Interviewer: The target is a GIY-YIG nuclease family protein from Alphaproteobacteria, and its sequence is: MAGNYVVLREEPAGFTVVLAGTSEDLSGARTKWRKAARDQSSTHVFTRLNVSRAVRVAEHDDLVAHYRPKVSSEAEA
The starting antibody, heavy-chain then light-chain, each numbered sequentially from its own first residue, is: VH: QVQLQQSGPGLVKPSQTLSLTCAISGDSITSYRRSWNWIRQSPSRGLEWLGRIYYDSSWKNDYALSVKSRITINPDTSKNQFSLQLNSVTPEDTAVYYCARFKTRRLGLSSIWGQGTLVTVSS VL: DIQMTQSPSSLSASVGDRVTITCRASQTIFIFLAWYQQKPGKAPKLLIYAGSNLESGVPSRFSGSGSGTDFTLTISSLQPEDFATYYCQQYFTTLTFGQGTKVEIK

Predicted structure:
């Protein structure tokens, strides 16, 4: 199912956004989540189902602007 | 049993520096996954987080934007204490000041608060 | 900084009423929101963490819901000991409190 995701790393005093993205099929994004766990020591993934591509991209861009993920985080083209 | 004990003067003159100390018992200031915070409370603003320090390979700090230019929070590891210094105070800085330990783990939150110190900024 | 806006700023209710307080974050904090109760002269007491998890020893008439930017604290049947000021607080990146909601008994 389509949606937005964000990958977090737990810190001593809060959380860091490691990676954010969108996908037409969130089950296909797990490879990127495993890579973030391996490379960035991420600890949490949050997903939000979202069937509209325009809305997914807008929410993604807003999240990236506010939290500036550590890994390059681009929405679907 | 973790306890936080505050100390410091309750009256400060305008333009001077407000200084408070928080002593920690039952925990270590360098323990992982804790932050050591100052929060103040006034009738007009309610609870206002001022800032924190925590140890993660080195000392880190975060300060609220509203006070960032005037605040310093320092650890004293030998005494297991941390301090608040707020420069250039005005009567608007009159508040009850709390120190607090916040501990986040996965989704959870634990908070332990000092007893509170009323600080009045007045001539 | 993440701003937290509570509504209402104050309310009056009778014993037995259902009370609802809302909290809105200026950006998503996922589920990392806590609710506190504070009575005069005391430090705040944690009621709810992670949006909906009841802290040990807190009566079951307190509940929390929401995620993202919109959160709600509900007291299902207000008791005399529940008049207090209630604060939401995000703990995602730093810490930010809402401005508080004073609950007064009629």
């Amino acid at each position: 199912m389509a949606g937005n995701y964000v990958v977090l790393r737990e810190e001593p005093a809060g959380f860091t956004v490691v990676l954010a993205g969108t996908s037409e099929d969130l089950s296909g994004a797990r490879t990127k989540w495993r890579k973030a766990a391996r490379d960035q020591s991420s600890t949490h993934v949050f997903t939000r189902l979202n069937v509209s591509r325009a809305v997914r991209v807008a929410e993604h861009d807003d999240l990236v602007a506010h939290y500036r993920p550590k890994v390059s985080s681009e929405a679907e083209a | 049993q973790v306890q936080l004990q505050q100390s410091g003067p309750g009256l400060v003159k305008p333009s001077q520096t407000l200084s408070l100390t928080c002593a920690i018992s039952g925990d270590s200031i360098t323990s992982y996954r804790r932050s050591w915070n100052w929060i103040r409370q006034s009738p007009s603003r309610g609870l206002e987080w001022l800032g924190r320090i925590y140890y993660d390979s080195s000392w880190k700090n975060d300060y609220a934007l509203s006070v960032k230019s005037r605040i310093t929070i320092n650890p004293d590891t030998s005494k297991n204490q941390f301090s608040l210094q707020l420069n250039s105070v005005t009567p608007e800085d009159t508040a009850v000041y709390y120190c607090a330990r916040f501990k986040t783990r996965r989704l959870g939150l634990s908070s332990i608060w000092g007893q509170g110190t009323l600080v009045t900024v007045s001539s | 900084d993440i701003q937290m806006t509570q509504s209402p700023s104050s309310l009056s209710a009778s014993v037995g009423d259902r009370v609802t307080i809302t909290c809105r974050a200026s950006q998503t904090i996922f589920i990392f929101l806590a609710w506190y109760q504070q009575k005069p002269g005391k430090a705040p007491k944690l009621l709810i963490y992670a949006g909906s998890n009841l802290e040990s020893g807190v009566p079951s008439r307190f509940s929390g819901s929401g995620s993202g930017t919109d959160f709600t604290l509900t007291i299902s049947s207000l008791q005399p000991e529940d008049f207090a000021t209630y604060y939401c607080q995000q703990y995602f990146t730093t810490l930010t409190f809402g401005q508080g909601t004073k609950v007064e008994i009629k």
Every structure and every outcome we discuss is computed by a structure prediction model, and none has been tested by experiment. Would the candidate with T to W at light-chain position 28 and I to L at light-chain position 31 be stronger or weaker at binding the target?

Designer: Weaker, it is predicted. In the parent sequence, T28 sits in the first light-chain loop and its backbone hydrogen-bonds to target Y67, while I31 rests against target F46. In the model W28 keeps that hydrogen bond and adds contact with target V6, R48 and L63, and L31 still meets F46. So the contacts don't explain the loss, and the pair can't be separated. The parent sequence stays as it was.

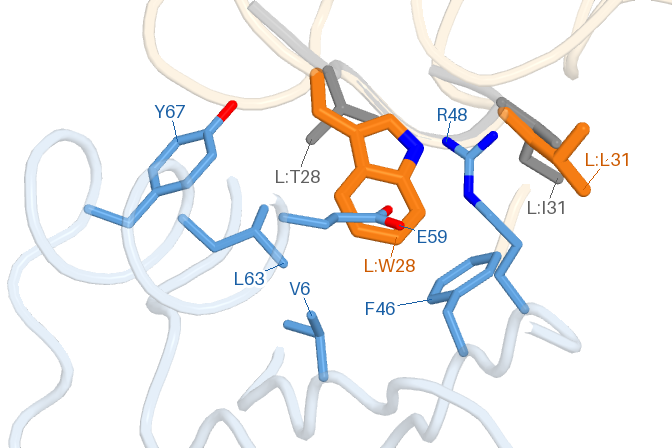
Light-chain T28W and I31L beside target V6, F46, R48, L63 and Y67, with the old side chains gray, the new ones orange and the target's residues blue. In every panel, a dashed line is a polar contact in that particular model; some don't hold up in repeat predictions, and the text doesn't count them.

Interviewer: What happens to binding if we go with T to A at heavy-chain position 104 and I to V at light-chain position 29?

Designer: It is predicted to get weaker. T104, in the third heavy-chain loop, lightly touches target E10, E11 and P12; A104 reaches only E10. Light-chain I29 has a slight contact with target Y67, and V29 has no steady one. Nearby, light-chain Q27 also loses its contact with Y67. Both new side chains are smaller, which probably leaves less surface in contact, but the candidate doesn't show which mutation matters more. Neither is kept.

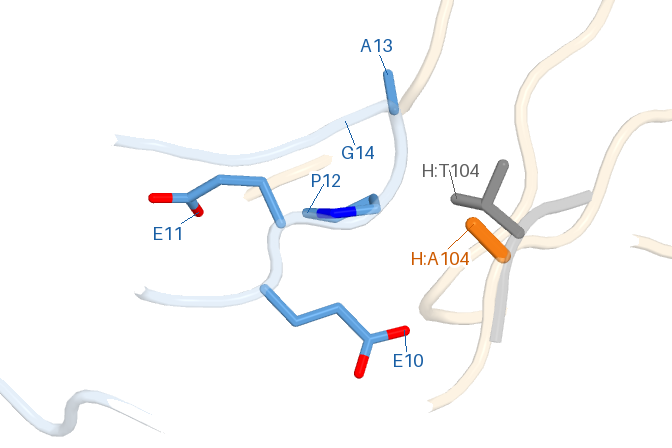
Heavy-chain T104A near target E10, E11, P12, A13 and G14.

Interviewer: Does R to S at heavy-chain position 33 improve binding to the target?

Designer: No, the prediction is that it makes binding worse. R33 belongs to the first heavy-chain loop. In the parent sequence it lies against target E10 and forms a salt bridge with it. S33 is left with only a faint contact with target P12. This mutation is tested alone, so the loss belongs to it. The likely reason is charge: positive arginine can pair with negative glutamate, and neutral serine can't. R33 stays.

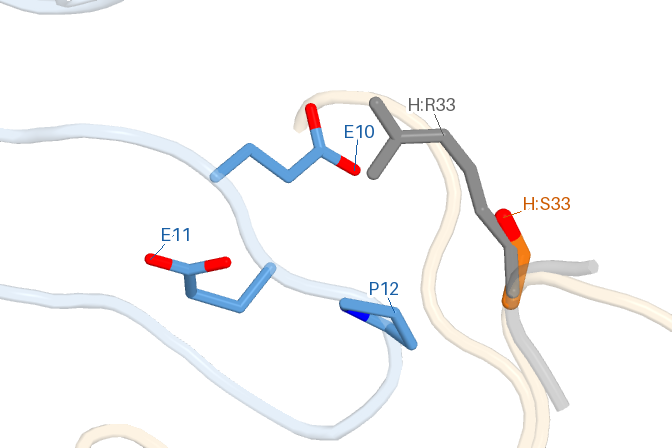
Heavy-chain R33S near target E10, E11 and P12.

Interviewer: Would a candidate with L to S at heavy-chain position 107 and F to S at light-chain position 92 be stronger or weaker?

Designer: Much weaker, by the prediction. Heavy-chain L107 only grazes target H44 and F46. Light-chain F92, in the third light-chain loop, does far more: it lies against target L8, F15, V17 and Y67, and its backbone hydrogen-bonds with that of F15. With both serines the model can't place the interface confidently, so there are no new contacts to compare. Small, polar serine probably suits a greasy patch like this badly, though the two mutations aren't separated. The parent sequence carries on.

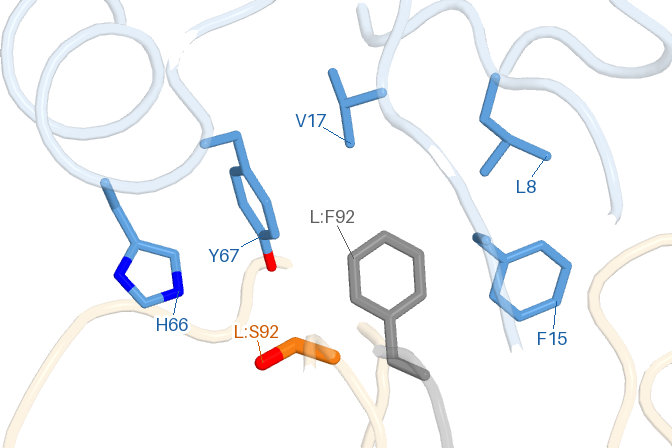
Light-chain F92S near target L8, F15, V17, H66 and Y67.

Interviewer: What happens if we go with F to Y at light-chain position 32 and F to Q at light-chain position 92?

Designer: Predicted binding gets much weaker. F32, in the first light-chain loop, touches target L8, F15 and F46, so it shares a hydrophobic surface with F92. Again the model gives no trustworthy arrangement for the variant. Both changes bring polar groups to that surface, a plausible reason for the drop, but how much each contributes is unknown. Both phenylalanines remain.

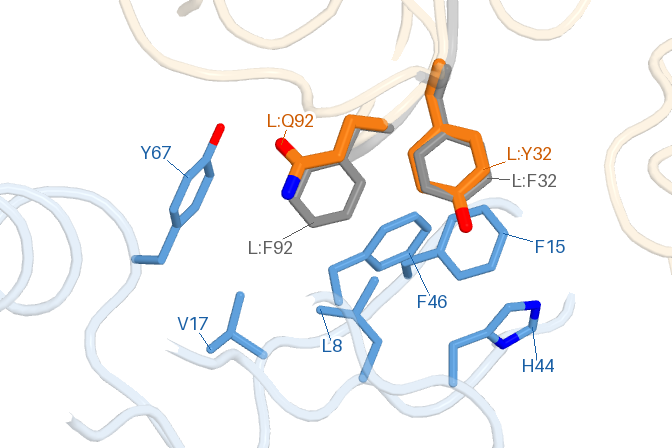
Light-chain F32Y and F92Q, laid onto the earlier design's pose, near target L8, F15, V17, F46 and Y67.

Interviewer: Does combining Y to W at heavy-chain position 54 with F to Q at light-chain position 32 improve binding?

Designer: No, it's predicted to make binding far worse. Y54, in the second heavy-chain loop, sits against target P12 and A13, and F32 has the L8, F15 and F46 contacts I just described. Neither replacement can be read in a reliable pose. Polar glutamine is probably a poor match for F32's hydrophobic neighbors, but tryptophan may share the blame. The parent sequence is unchanged.

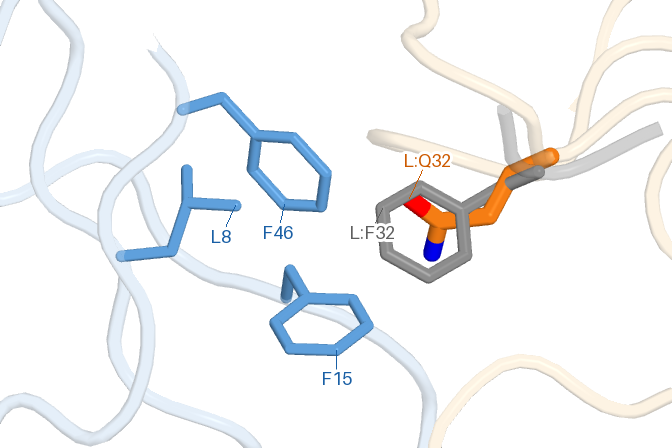
Light-chain F32Q near target L8, F15 and F46.

Interviewer: Would R to S at heavy-chain position 52 give a stronger or a weaker candidate?

Designer: Weaker, and by a large margin, in the prediction. R52 is in the second heavy-chain loop. Its side chain hydrogen-bonds to the backbone of target A13 and also rests against that residue. With S52, the model loses confidence in the whole interface. This is a single mutation, so the damage is its own. Serine is polar too, but much shorter, and probably can't replace what arginine does there. R52 stays.

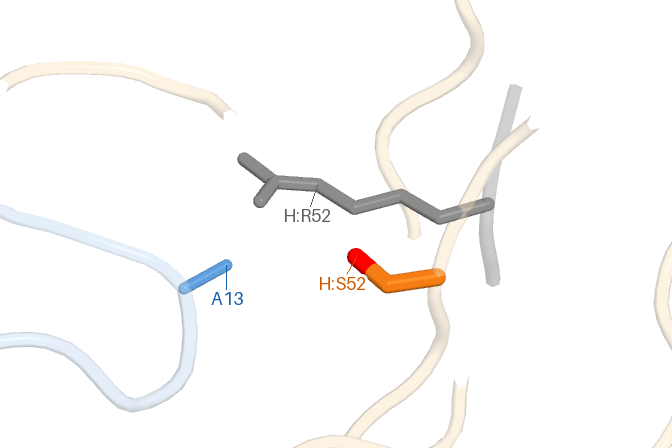
Heavy-chain R52S near target A13.

Interviewer: What happens to binding with R to N at heavy-chain position 106 and F to N at light-chain position 92?

Designer: It is predicted to fall sharply. R106, in the third heavy-chain loop, offers a backbone hydrogen bond to target E10, while F92 fills its usual place against L8, F15, V17 and Y67. The variant's interface isn't modelled dependably. Polar asparagine at 92 is a reasonable suspect, given that hydrophobic setting, but this pair alone can't clear or convict N106. Neither goes forward.

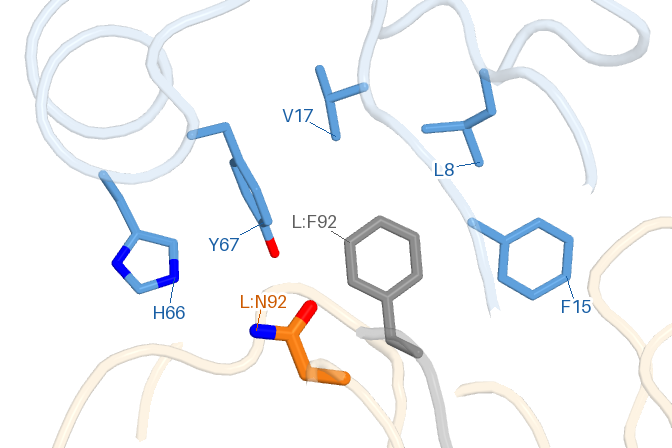
Light-chain F92N near target L8, F15, V17, H66 and Y67.

Interviewer: Does R to Y at heavy-chain position 105 improve binding to the target?

Designer: No, it's predicted to be roughly neutral. R105 has only a marginal contact with target E10, and Y105 has much the same. Despite the opposite charges, no salt bridge appears between R105 and E10 in the parent sequence, so there is probably little to lose. R105 is retained.

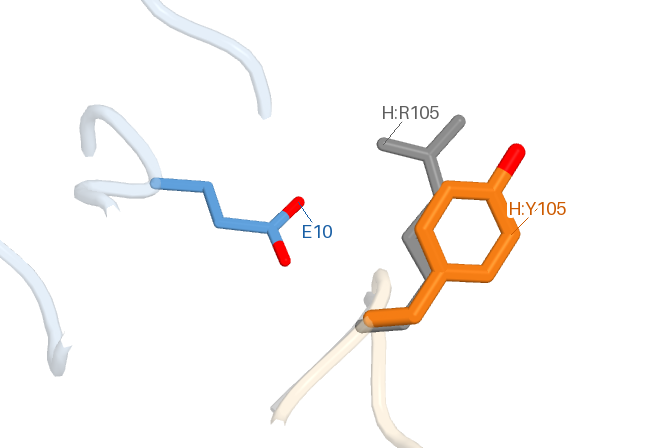
Heavy-chain R105Y near target E10.

Interviewer: Back to heavy-chain position 104, this time T to I. A stronger or a weaker candidate?

Designer: Stronger, the model predicts. T104 makes only light contact with target E10, E11 and P12, whereas I104 settles against A13 and F15. Isoleucine is larger and more hydrophobic than threonine, which probably suits those two nonpolar residues. As the only change, it earns the gain, and I104 joins the parent sequence.

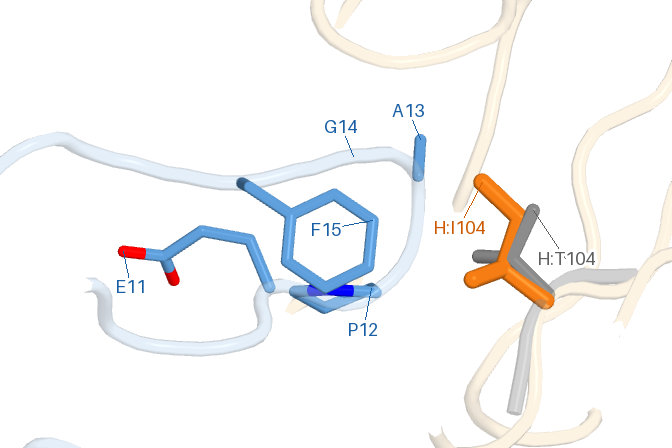
Heavy-chain T104I near target E11, P12, A13, G14 and F15.

Interviewer: With I104 in place, what happens if we go with S to A at heavy-chain position 111?

Designer: Nothing much; predicted binding is roughly unchanged. S111 is toward the end of the third heavy-chain loop and has no steady contact with the target, and neither does A111. Removing a small polar group there probably costs nothing because the target isn't near enough to notice. S111 stays.

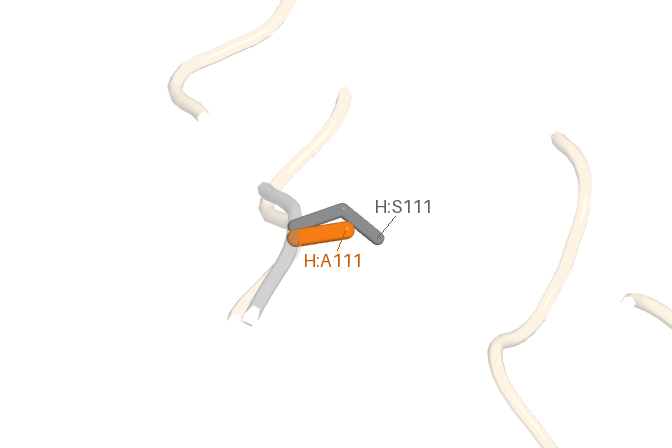
Heavy-chain S111A, with no target residue close enough to be drawn.

Interviewer: Does T to S at light-chain position 93 improve binding?

Designer: No, the prediction is about level. T93 is next to the important F92 but only brushes target F15 and Y67 itself. S93 loses even that steady touch. The two side chains are similar in size and polarity, so a small effect is unsurprising. The parent sequence keeps T93.

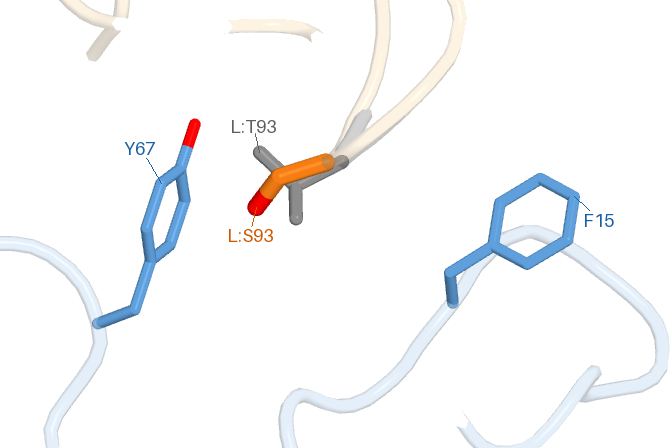
Light-chain T93S near target F15 and Y67.

Interviewer: Would L to P at light-chain position 95 make a stronger or a weaker candidate?

Designer: Stronger, it is predicted, though not through direct contact. Neither L95 nor P95 steadily touches the target. Elsewhere in the model, heavy-chain I104 gains contact with target E10, heavy-chain L107 with H44, and light-chain Y91 with F15. Proline is more rigid than leucine, so it may favor a helpful loop shape, but the contacts don't prove that. P95 joins I104 in the parent sequence.

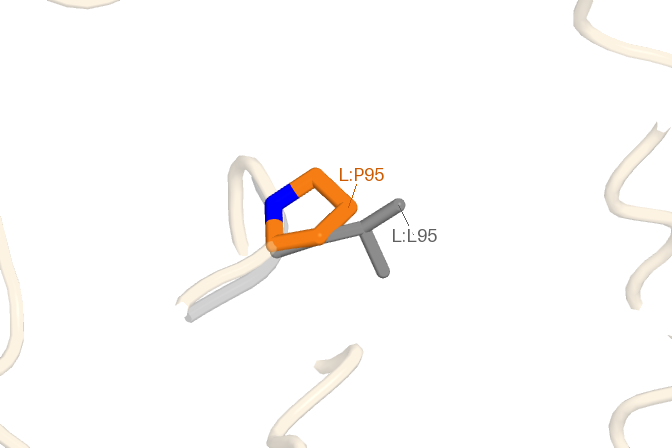
Light-chain L95P, with no target residue close enough to be drawn.

Interviewer: What happens to binding with K to R at heavy-chain position 60?

Designer: It's expected to stay about the same. Neither K60 nor R60 has a steady target contact, and both are positively charged. The model does show light-chain Q27 gaining a hydrogen bond to target Y67, but that brings no clear benefit overall. K60 remains.

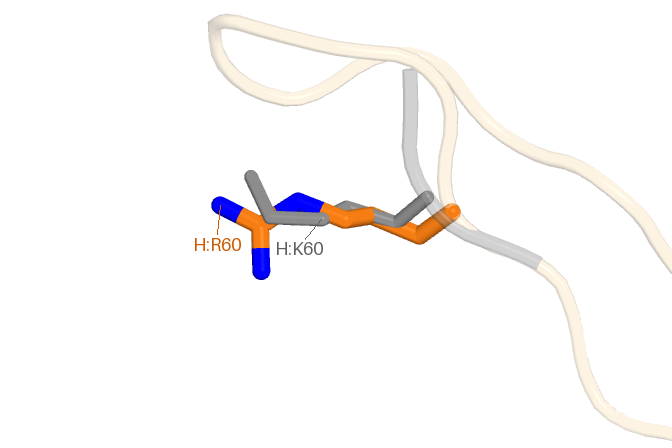
Heavy-chain K60R, with no target residue close enough to be drawn.

Interviewer: Does F to R at light-chain position 92 improve binding to the target?

Designer: No, it's predicted to make binding far worse. F92 still holds its contacts with target L8, F15, V17 and Y67, plus the backbone pairing with F15. With R92 the model has no dependable interface to show. Here position 92 changes alone, so the loss is clearly its own. A charged side chain is probably unwelcome among those hydrophobic residues. F92 stays.

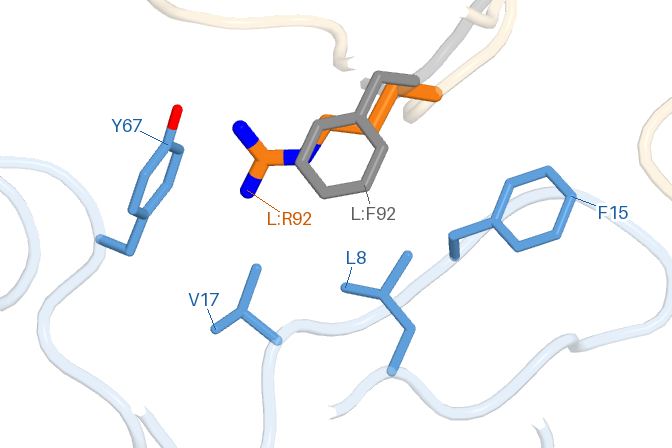
Light-chain F92R near target L8, F15, V17 and Y67.

Interviewer: Would R to N at heavy-chain position 106 together with F to I at light-chain position 32 be stronger or weaker?

Designer: Stronger, by the prediction. N106 keeps the backbone hydrogen bond to target E10 and adds a hydrogen bond to H44. I32 keeps F15 but gives up F32's contacts with L8 and F46. Meanwhile light-chain F30 picks up L8, and Q27 gains a hydrogen bond to Y67. Isoleucine is still hydrophobic, which probably lets it fit here, but the gain belongs to the pair. Both mutations enter the parent sequence.

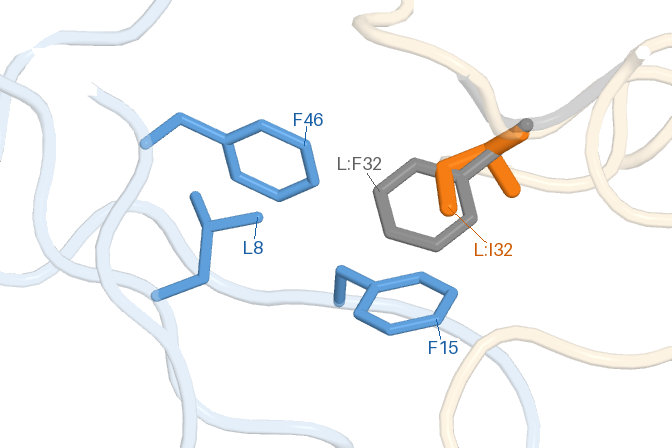
Light-chain F32I near target L8, F15 and F46.

Interviewer: So which design ends up on top?

Designer: This one, carrying heavy-chain I104 and N106 with light-chain I32 and P95, and predicted to be far better than the start: VH: QVQLQQSGPGLVKPSQTLSLTCAISGDSITSYRRSWNWIRQSPSRGLEWLGRIYYDSSWKNDYALSVKSRITINPDTSKNQFSLQLNSVTPEDTAVYYCARFKIRNLGLSSIWGQGTLVTVSS VL: DIQMTQSPSSLSASVGDRVTITCRASQTIFIILAWYQQKPGKAPKLLIYAGSNLESGVPSRFSGSGSGTDFTLTISSLQPEDFATYYCQQYFTTPTFGQGTKVEIK

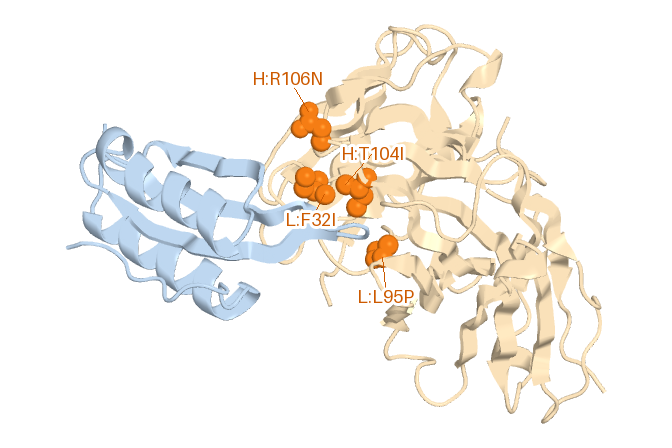
The whole final complex, with the target pale blue, the binder pale orange and the side chains that differ from the start as orange spheres.

Interviewer: What does this target want from a binder?

Designer: The predictions favor a hydrophobic light-chain surface against target L8, F15, V17 and F46. Light-chain F92 is its anchor: arginine alone there is ruinous, and serine, glutamine and asparagine all appear in badly weakened pairs. Position 32 seems to accept isoleucine, while tyrosine and glutamine appear only in failing pairs, so their own effects remain uncertain.

On the heavy-chain side, keep arginine at 33, facing E10, and at 52, holding the backbone of A13. Serine costs binding at both, most severely at 52. Position 104 favors a bulky hydrophobic residue such as isoleucine; alanine fared worse, though with a second mutation. Asparagine at 106 looks useful, but only in company with I32.

Positions without firm contacts, such as heavy-chain 60, 105 and 111, mostly tolerate change with little effect. Light-chain P95 is the reminder that a residue away from the target can still matter. Above all, the predictions advise against putting polar or charged side chains into the hydrophobic patch around F92, or trimming the two arginines.